# Nanobody mutations at the interface with a DUF2147 protein

The target is a DUF2147 domain-containing protein from Ramlibacter, possibly one domain of it. Its site comprises a loop and neighboring strands.

Target sequence: MRRLLALLLLACAGTAGAQAPCPEAWEVTTEQMLGVWHAQFAGEWDTTIVLLEKHPDYAGNFRGGVKRAGGVSQATGDVDEGDFTLEESADGVHITAAWIGEVVDGSCGKEIRGTWKADGAKEGKDFVLRKVTPAAPR

Starting nanobody sequence: QVQLQESGGGLVEAGGSLRLSCLGSGLISRLYLRGWFRQAPGKEREFVASILLATGITNYADSVKGRFTISRDNAKNTVYLQMSSLKPEDTAVYYCAGASVYDPDVWGQGTQVTVSS

Computed backbone of the complex, before any changes:
């Protein structure tokens, strides 16, 4: 009796996060961030790809890489109450660039907006990250 | 692997309209982004417009906003560029392009657009 009510309450409470297919921006989890993202900079053909996977040592983080025409940099970051941070490194030690942004309200955790900045640069560039969903095969 | 073929170029008067098409063949499901570039004689190739194939979200160079519209028909593996209010400055070879996660960008051979004054 109490276990059935708890399952029903978890199903209802799941709309606030764990069971919802479309999380609120502040509810997005590390797990929901995993996958392939495209970076867009206004007025540019930008084919930069952000690849996020589970961090092997820290469950609250993701790691991955930033793929550009010239190669792939290493990256580590997190999402915390909708705040997105990703730091790039060429050698795994020194930060070469940072992505700082927020999950977009109403995007179901699939869009992030913010500023990318190379280390030592005076100004950053505004970005939109969108989760890549390849067109269905035909 | 992936091949892109432009069509629809030609000669048009200033103020006129033209529609370019870009047909994809081969492993086109690897593409997530398609778009258009142009190159005028003696100039570097420049970005014109792009579209995310899954969502239809677009991006435009400032010089063409409000005049050009990119669209796609995923069932026909085709991306379009509707050009309106054409100016002599739009004269160029137009290239379509595609991007995938793990492979280099793919380019068409180009189609000439000439806008007479």

Every structure and effect reported here is computed, not measured. Numbering is sequential along each chain, without an antibody numbering scheme.

The target's loop spans Phe41 to Thr47, and its strands contribute Val36, His38, Gln40, Ile49 and Arg130. Target Trp45 lies against the nanobody's Leu33, Phe37, Phe47, Ser50, Ala97 and Ala99. Each design mutates the parent sequence, the best nanobody up to that point.

## CDR3 and its neighbors

The first design changes CDR3 Ser100 and Tyr102 to Arg. Ser100 has no steady contact, and Tyr102 grazes target Leu51 and Lys67. Next to the parent sequence, the variant is predicted to bind worse. Its pose is uncertain, but added positive charge may be unwelcome near target Lys67.

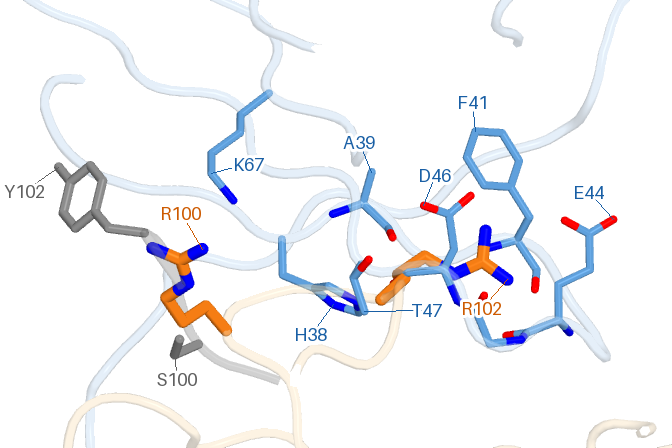
Ser100 to Arg and Tyr102 to Arg, overlaid on the parent pose near target Trp45 and Lys67, with old side chains gray, new ones orange and target residues blue. These views use one predicted model apiece and draw its polar contacts as dashes; the text goes by what most predictions agree on, which may be fewer bonds.

CDR2 Leu52 to Ile is paired with CDR3 Asp105 to Arg. Leu52 rests against target His38, and Asp105 hydrogen bonds to target Trp45. The pair likely disfavors complex formation. No reliable pose emerges, though arginine could not replace aspartate as a hydrogen bond acceptor.

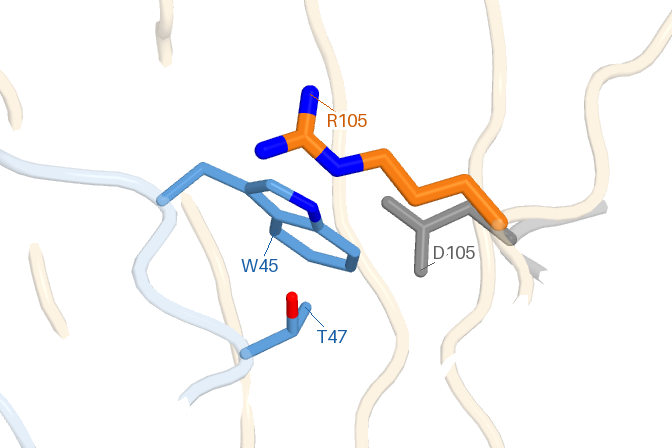
Asp105 to Arg, overlaid on the parent pose near target Trp45 and Thr47.

Asp105 to Glu alters the same Trp45 partner, alongside CDR1 Ser29 to Asn, which brushes target Pro134 and Ala135. Predicted binding is weaker, with no dependable placement. Glutamate keeps the charge, so side-chain length may matter, although Asn29 could also be responsible.

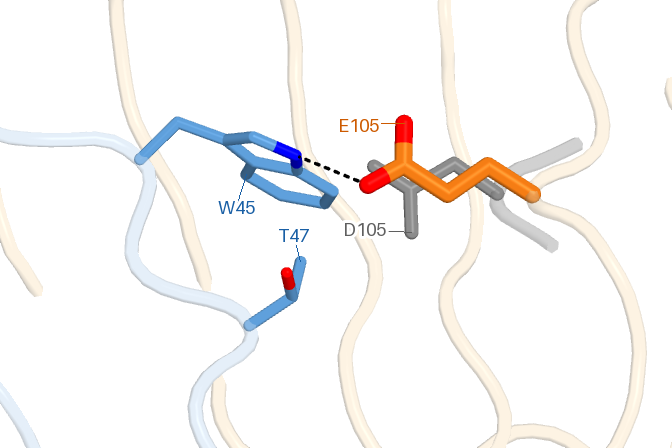
Asp105 to Glu near target Trp45 and Thr47.

## CDR1 and the edge of the site

Ser29 to Ala, at that same light contact, accompanies CDR1 Tyr32 to Arg. Tyr32 lies against target His38, Ile49 and Val132. The variant is expected to bind worse than the parent sequence. Its arrangement is unresolved, and arginine may suit this largely nonpolar patch poorly.

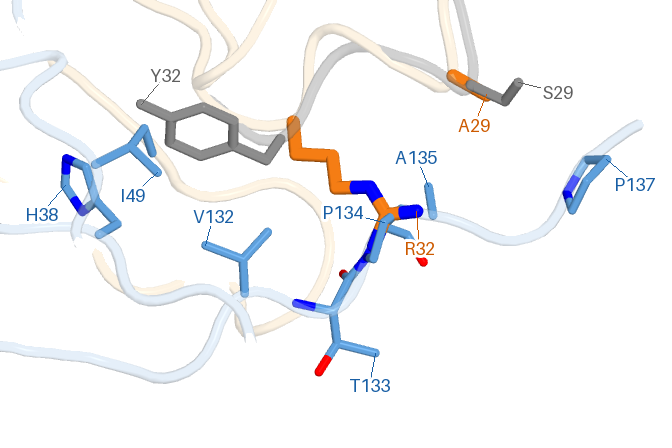
Tyr32 to Arg and Ser29 to Ala, overlaid on the parent pose near target His38, Ile49 and Pro134.

Two further CDR1 mutations are Ile28 to Thr and Arg34 to Gln. Ile28 makes no lasting contact, and Arg34 grazes target Trp45. Together they likely favor complex formation, and both enter the parent sequence. The contacts are unchanged and do not explain the gain, though removing positive charge near the target's acidic Glu44 and Asp46 might help.

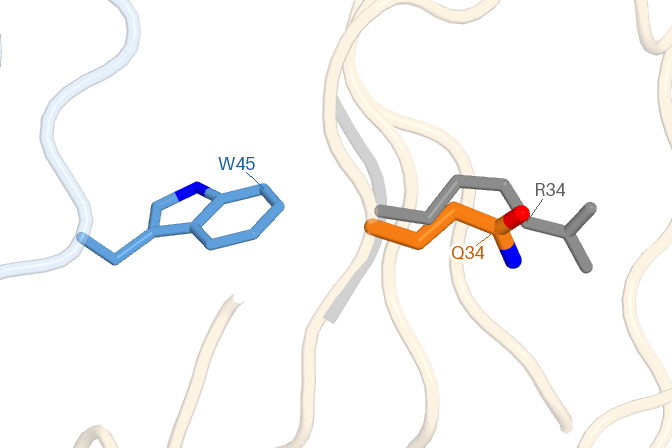
Arg34 to Gln beside target Trp45.

Ser29 to Phe comes with Tyr102 to Asn. Ser29 skims target Ala135, while Tyr102 skims target Val36 and Leu51. Modelled binding is much weaker, and the pose is unreliable. Such light contacts offer little explanation.

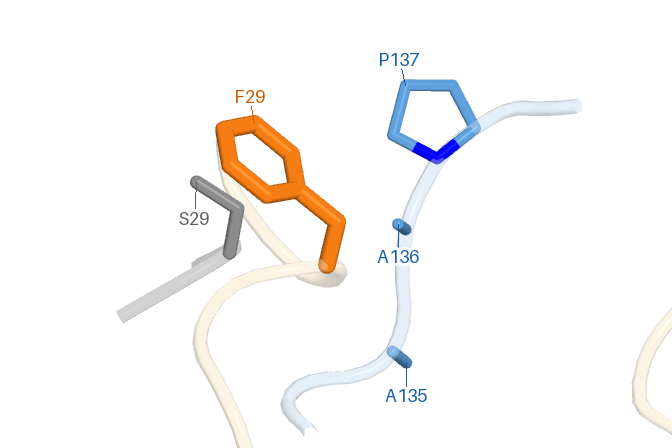
Ser29 to Phe near target Ala135, Ala136 and Pro137.

## The strand surface

CDR2 Ile57 to Gln is combined with CDR3 Val101 to Ile. Ile57 leans on target Arg130. Val101 meets target Val36, and its backbone hydrogen bonds to target Lys67. The variant is predicted to bind worse than the parent sequence and cannot be placed with confidence. Either added polarity at 57 or added bulk at 101 could be the cause.

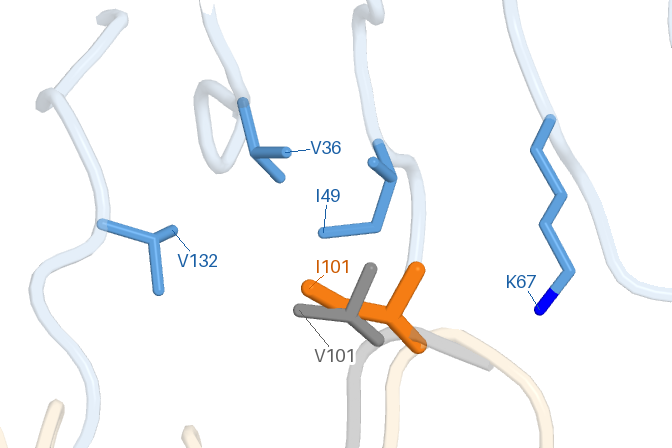
Val101 to Ile near target Val36, Ile49 and Lys67.

Val101 to Thr changes the residue at those same contacts, together with CDR2 Thr55 to Glu, where the threonine has no stable partner. The pair likely favors complex formation strongly, and both mutations are kept. Thr101 hydrogen bonds to target His38 in place of valine's contacts, while Glu55 has no steady contact. The nanobody's Tyr32, Ile57 and Asn59 lose their packing against target Ile49, Arg130 and Gln40, respectively. Threonine's hydroxyl on a valine-sized side chain plausibly explains the gain, but neither mutation is tested alone.

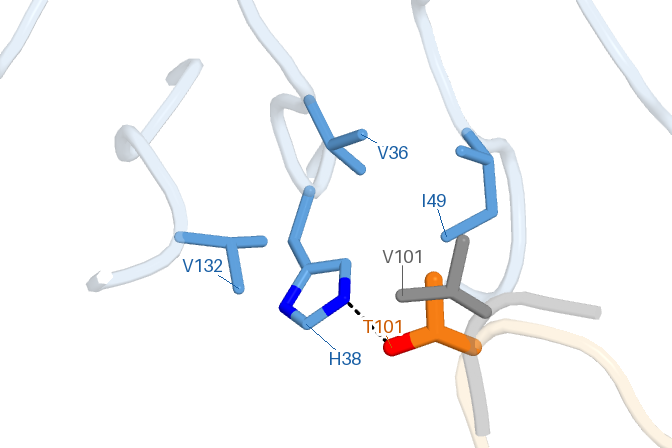
Val101 to Thr near target Val36, His38 and Ile49.

In CDR2, Ile57 to Val is paired with Thr58 to Pro. Ile57 now only grazes target Gln40 and Arg130, and Thr58 has no persistent contact. Predicted binding is stronger, and both mutations join the parent sequence. Val57 retains the light contacts, and Pro58 brushes target Gln40. Proline may stiffen the backbone leading into the nanobody's Asn59.

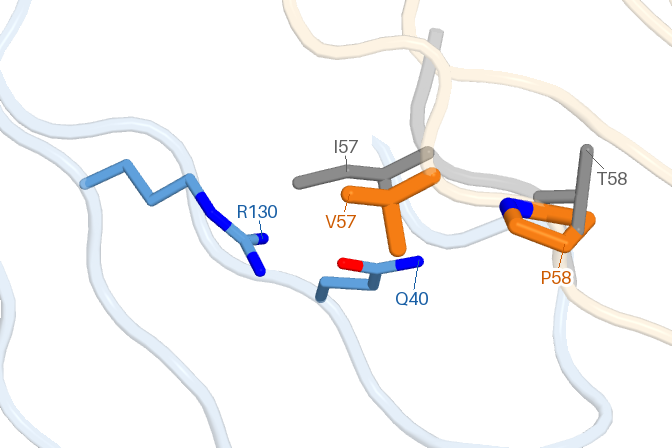
Ile57 to Val and Thr58 to Pro near target Gln40 and Arg130.

## The target loop and surrounding positions

CDR2 Asn59 to Met accompanies Ser29 to Phe. Ser29 now lacks steady contact, whereas Asn59 hydrogen bonds to the backbone of target Phe41, Gly43 and Glu44 and rests against target Ala42. The variant is expected to bind far worse than the parent sequence. No trustworthy pose results, but methionine lacks the amide that makes those bonds.

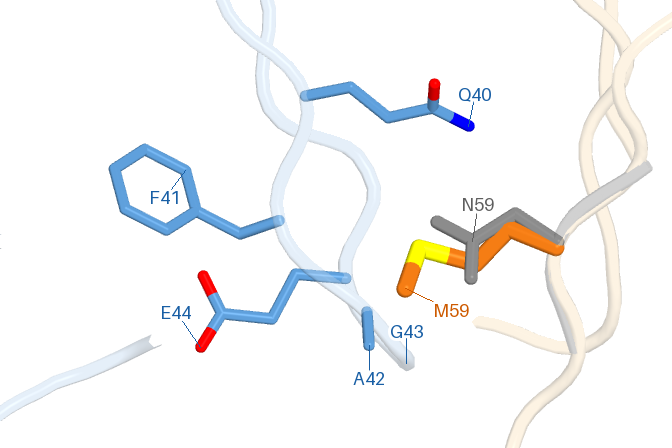
Asn59 to Met, overlaid on the parent pose near target Phe41, Gly43 and Glu44.

CDR3 Gly98 to Ala is paired with Asp105 to Asn. Gly98 grazes target Trp45, and Asp105 hydrogen bonds to it. The pair likely disfavors complex formation strongly, and placement is uncertain. Neutral asparagine may be a poorer acceptor, or alanine may crowd the tryptophan.

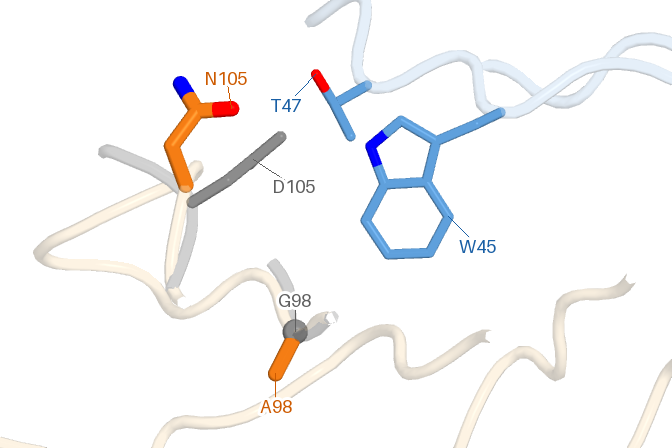
Asp105 to Asn and Gly98 to Ala, overlaid on the parent pose near target Trp45 and Thr47.

Asn59 to Trp replaces the partner of the target's loop backbone, while CDR3 Ala99 to Val alters a residue lying against target Trp45. Computed binding is much weaker, with no settled pose. Both side chains may be too large, and tryptophan cannot reproduce the amide's bonding.

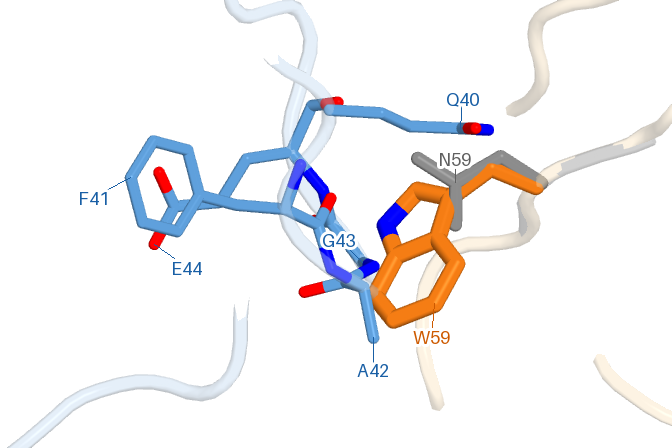
Asn59 to Trp, overlaid on the parent pose near target Gln40 through Glu44.

CDR1 Arg30 to Leu and CDR3 Asp103 to Glu involve residues with no regular target contact. The variant is predicted to bind about as well as the parent sequence, which is retained. Neither new residue engages the target, which probably explains the tolerance.

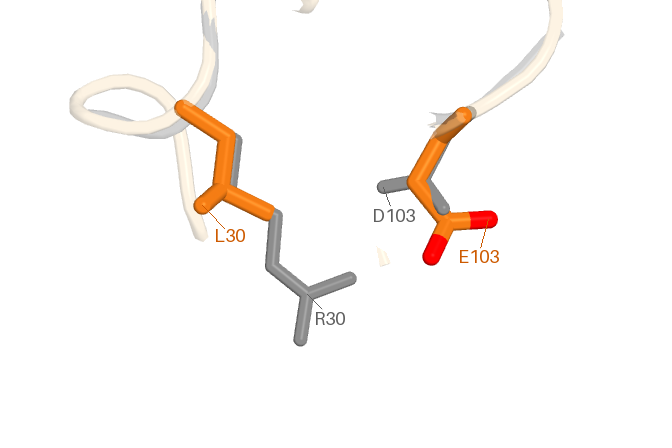
Arg30 to Leu and Asp103 to Glu, with no target residue close enough to draw.

Gln34 to Met comes with CDR2 Ser50 to Trp. Gln34 skims target Trp45, and Ser50 sits firmly against it. The pair likely disfavors complex formation strongly. The pose is unresolved, but a bulky ring at 50 could occupy the space the target's tryptophan needs.

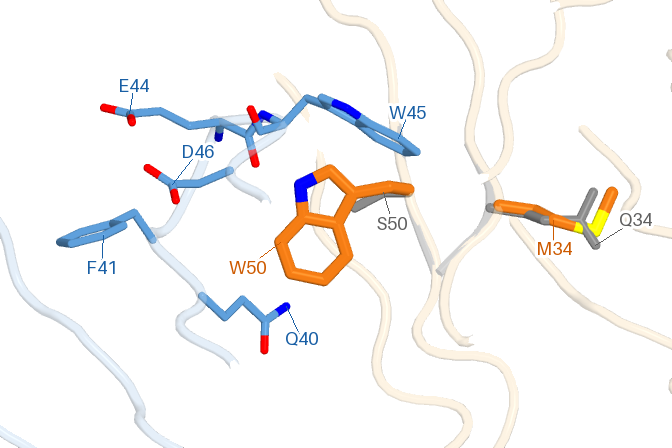
Ser50 to Trp and Gln34 to Met, overlaid on the parent pose near target Glu44, Trp45 and Asp46.

Ser29 to Met, at a position without steady contact, joins Gly98 to Asn, where glycine brushes target Trp45. Predicted binding is much weaker. Met29 grazes target Arg138, Asn98 still brushes the tryptophan, and the nanobody's Tyr32 and Thr101 gain contact with target Ile49. These contacts do not explain the loss, though CDR3 may need glycine's flexibility at 98.

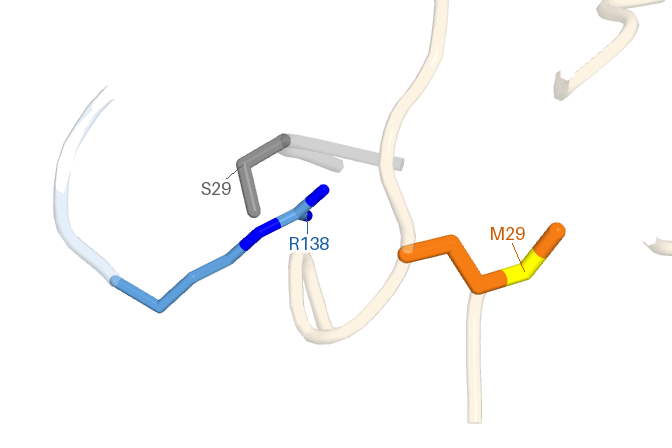
Ser29 to Met near target Arg138, with the parent nanobody overlaid on the new pose.

Tyr32 to Ser and Ala99 to Ile change residues lying against target His38 and Trp45, respectively. The variant is expected to bind far worse than the parent sequence, and its placement is doubtful. Serine removes an aromatic surface, while isoleucine, like valine, may overfill position 99.

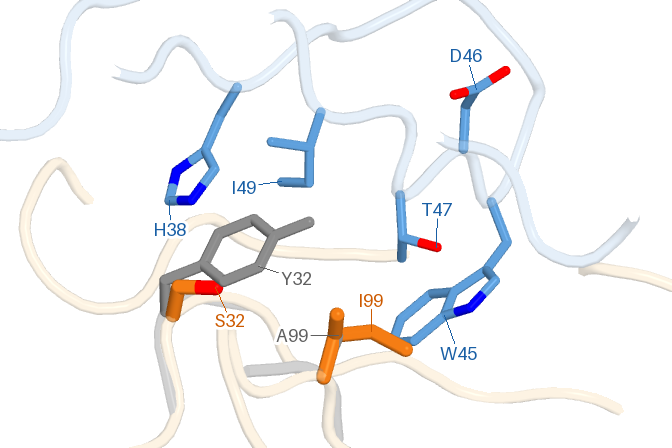
Ala99 to Ile and Tyr32 to Ser, overlaid on the parent pose near target His38 and Trp45.

Tyr32 to Phe and Asn59 to Asp alter the partners of target His38 and the target's loop backbone. The pair likely disfavors complex formation strongly. Phe32 meets target His38 and Ile49. Asp59 keeps the contact with target Ala42 and the bond to target Gly43, but loses the bonds to target Phe41 and Glu44. Aspartate's side chain cannot donate hydrogen bonds, a plausible cause, although the missing tyrosine hydroxyl may contribute.

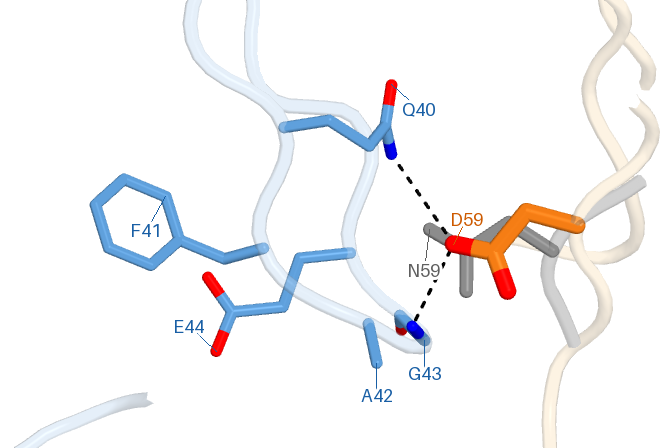
Asn59 to Asp near target Phe41, Gly43 and Glu44.

## The assembled interface

The best design carries Ile28 to Thr, Arg34 to Gln, Thr55 to Glu, Ile57 to Val, Thr58 to Pro and Val101 to Thr. It is predicted to bind far better than the starting nanobody, with a confidently modelled interface. In this complex, its Leu52 and Glu55 lie against target Arg130, whose charge may suit the glutamate.

Final nanobody sequence: QVQLQESGGGLVEAGGSLRLSCLGSGLTSRLYLQGWFRQAPGKEREFVASILLAEGVPNYADSVKGRFTISRDNAKNTVYLQMSSLKPEDTAVYYCAGASTYDPDVWGQGTQVTVSS

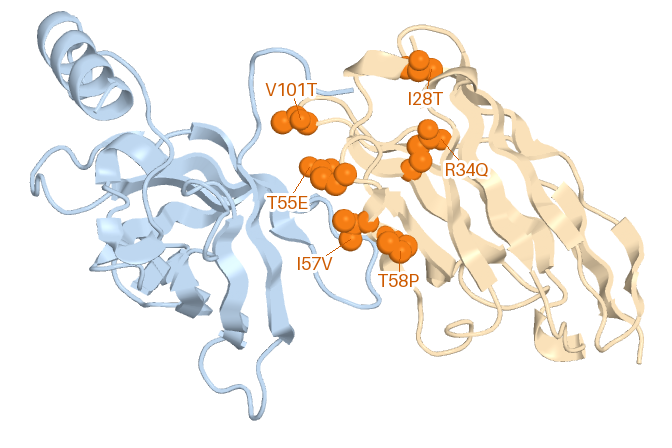
The final complex, with the target pale blue, the nanobody pale orange and side chains that differ from the start as orange spheres.

Because every design changes a pair of residues, individual preferences remain inferences. The predictions favor enclosing target Trp45 with the nanobody's nonpolar Leu33, Phe37 and Phe47 and its small Ser50, Ala97, Gly98 and Ala99, with Asp105 as a short, charged acceptor. They favor the amide of Asn59 against the target's loop backbone, and aromatic Tyr32 and small, polar Thr101 against target His38. They disfavor added bulk at nanobody positions 50, 98 and 99, and every tested replacement of its Tyr32, Asn59 or Asp105. Designs that introduce arginine or replace the nanobody's Ser29 or Tyr102 also fare worse, though their companion mutations may be responsible.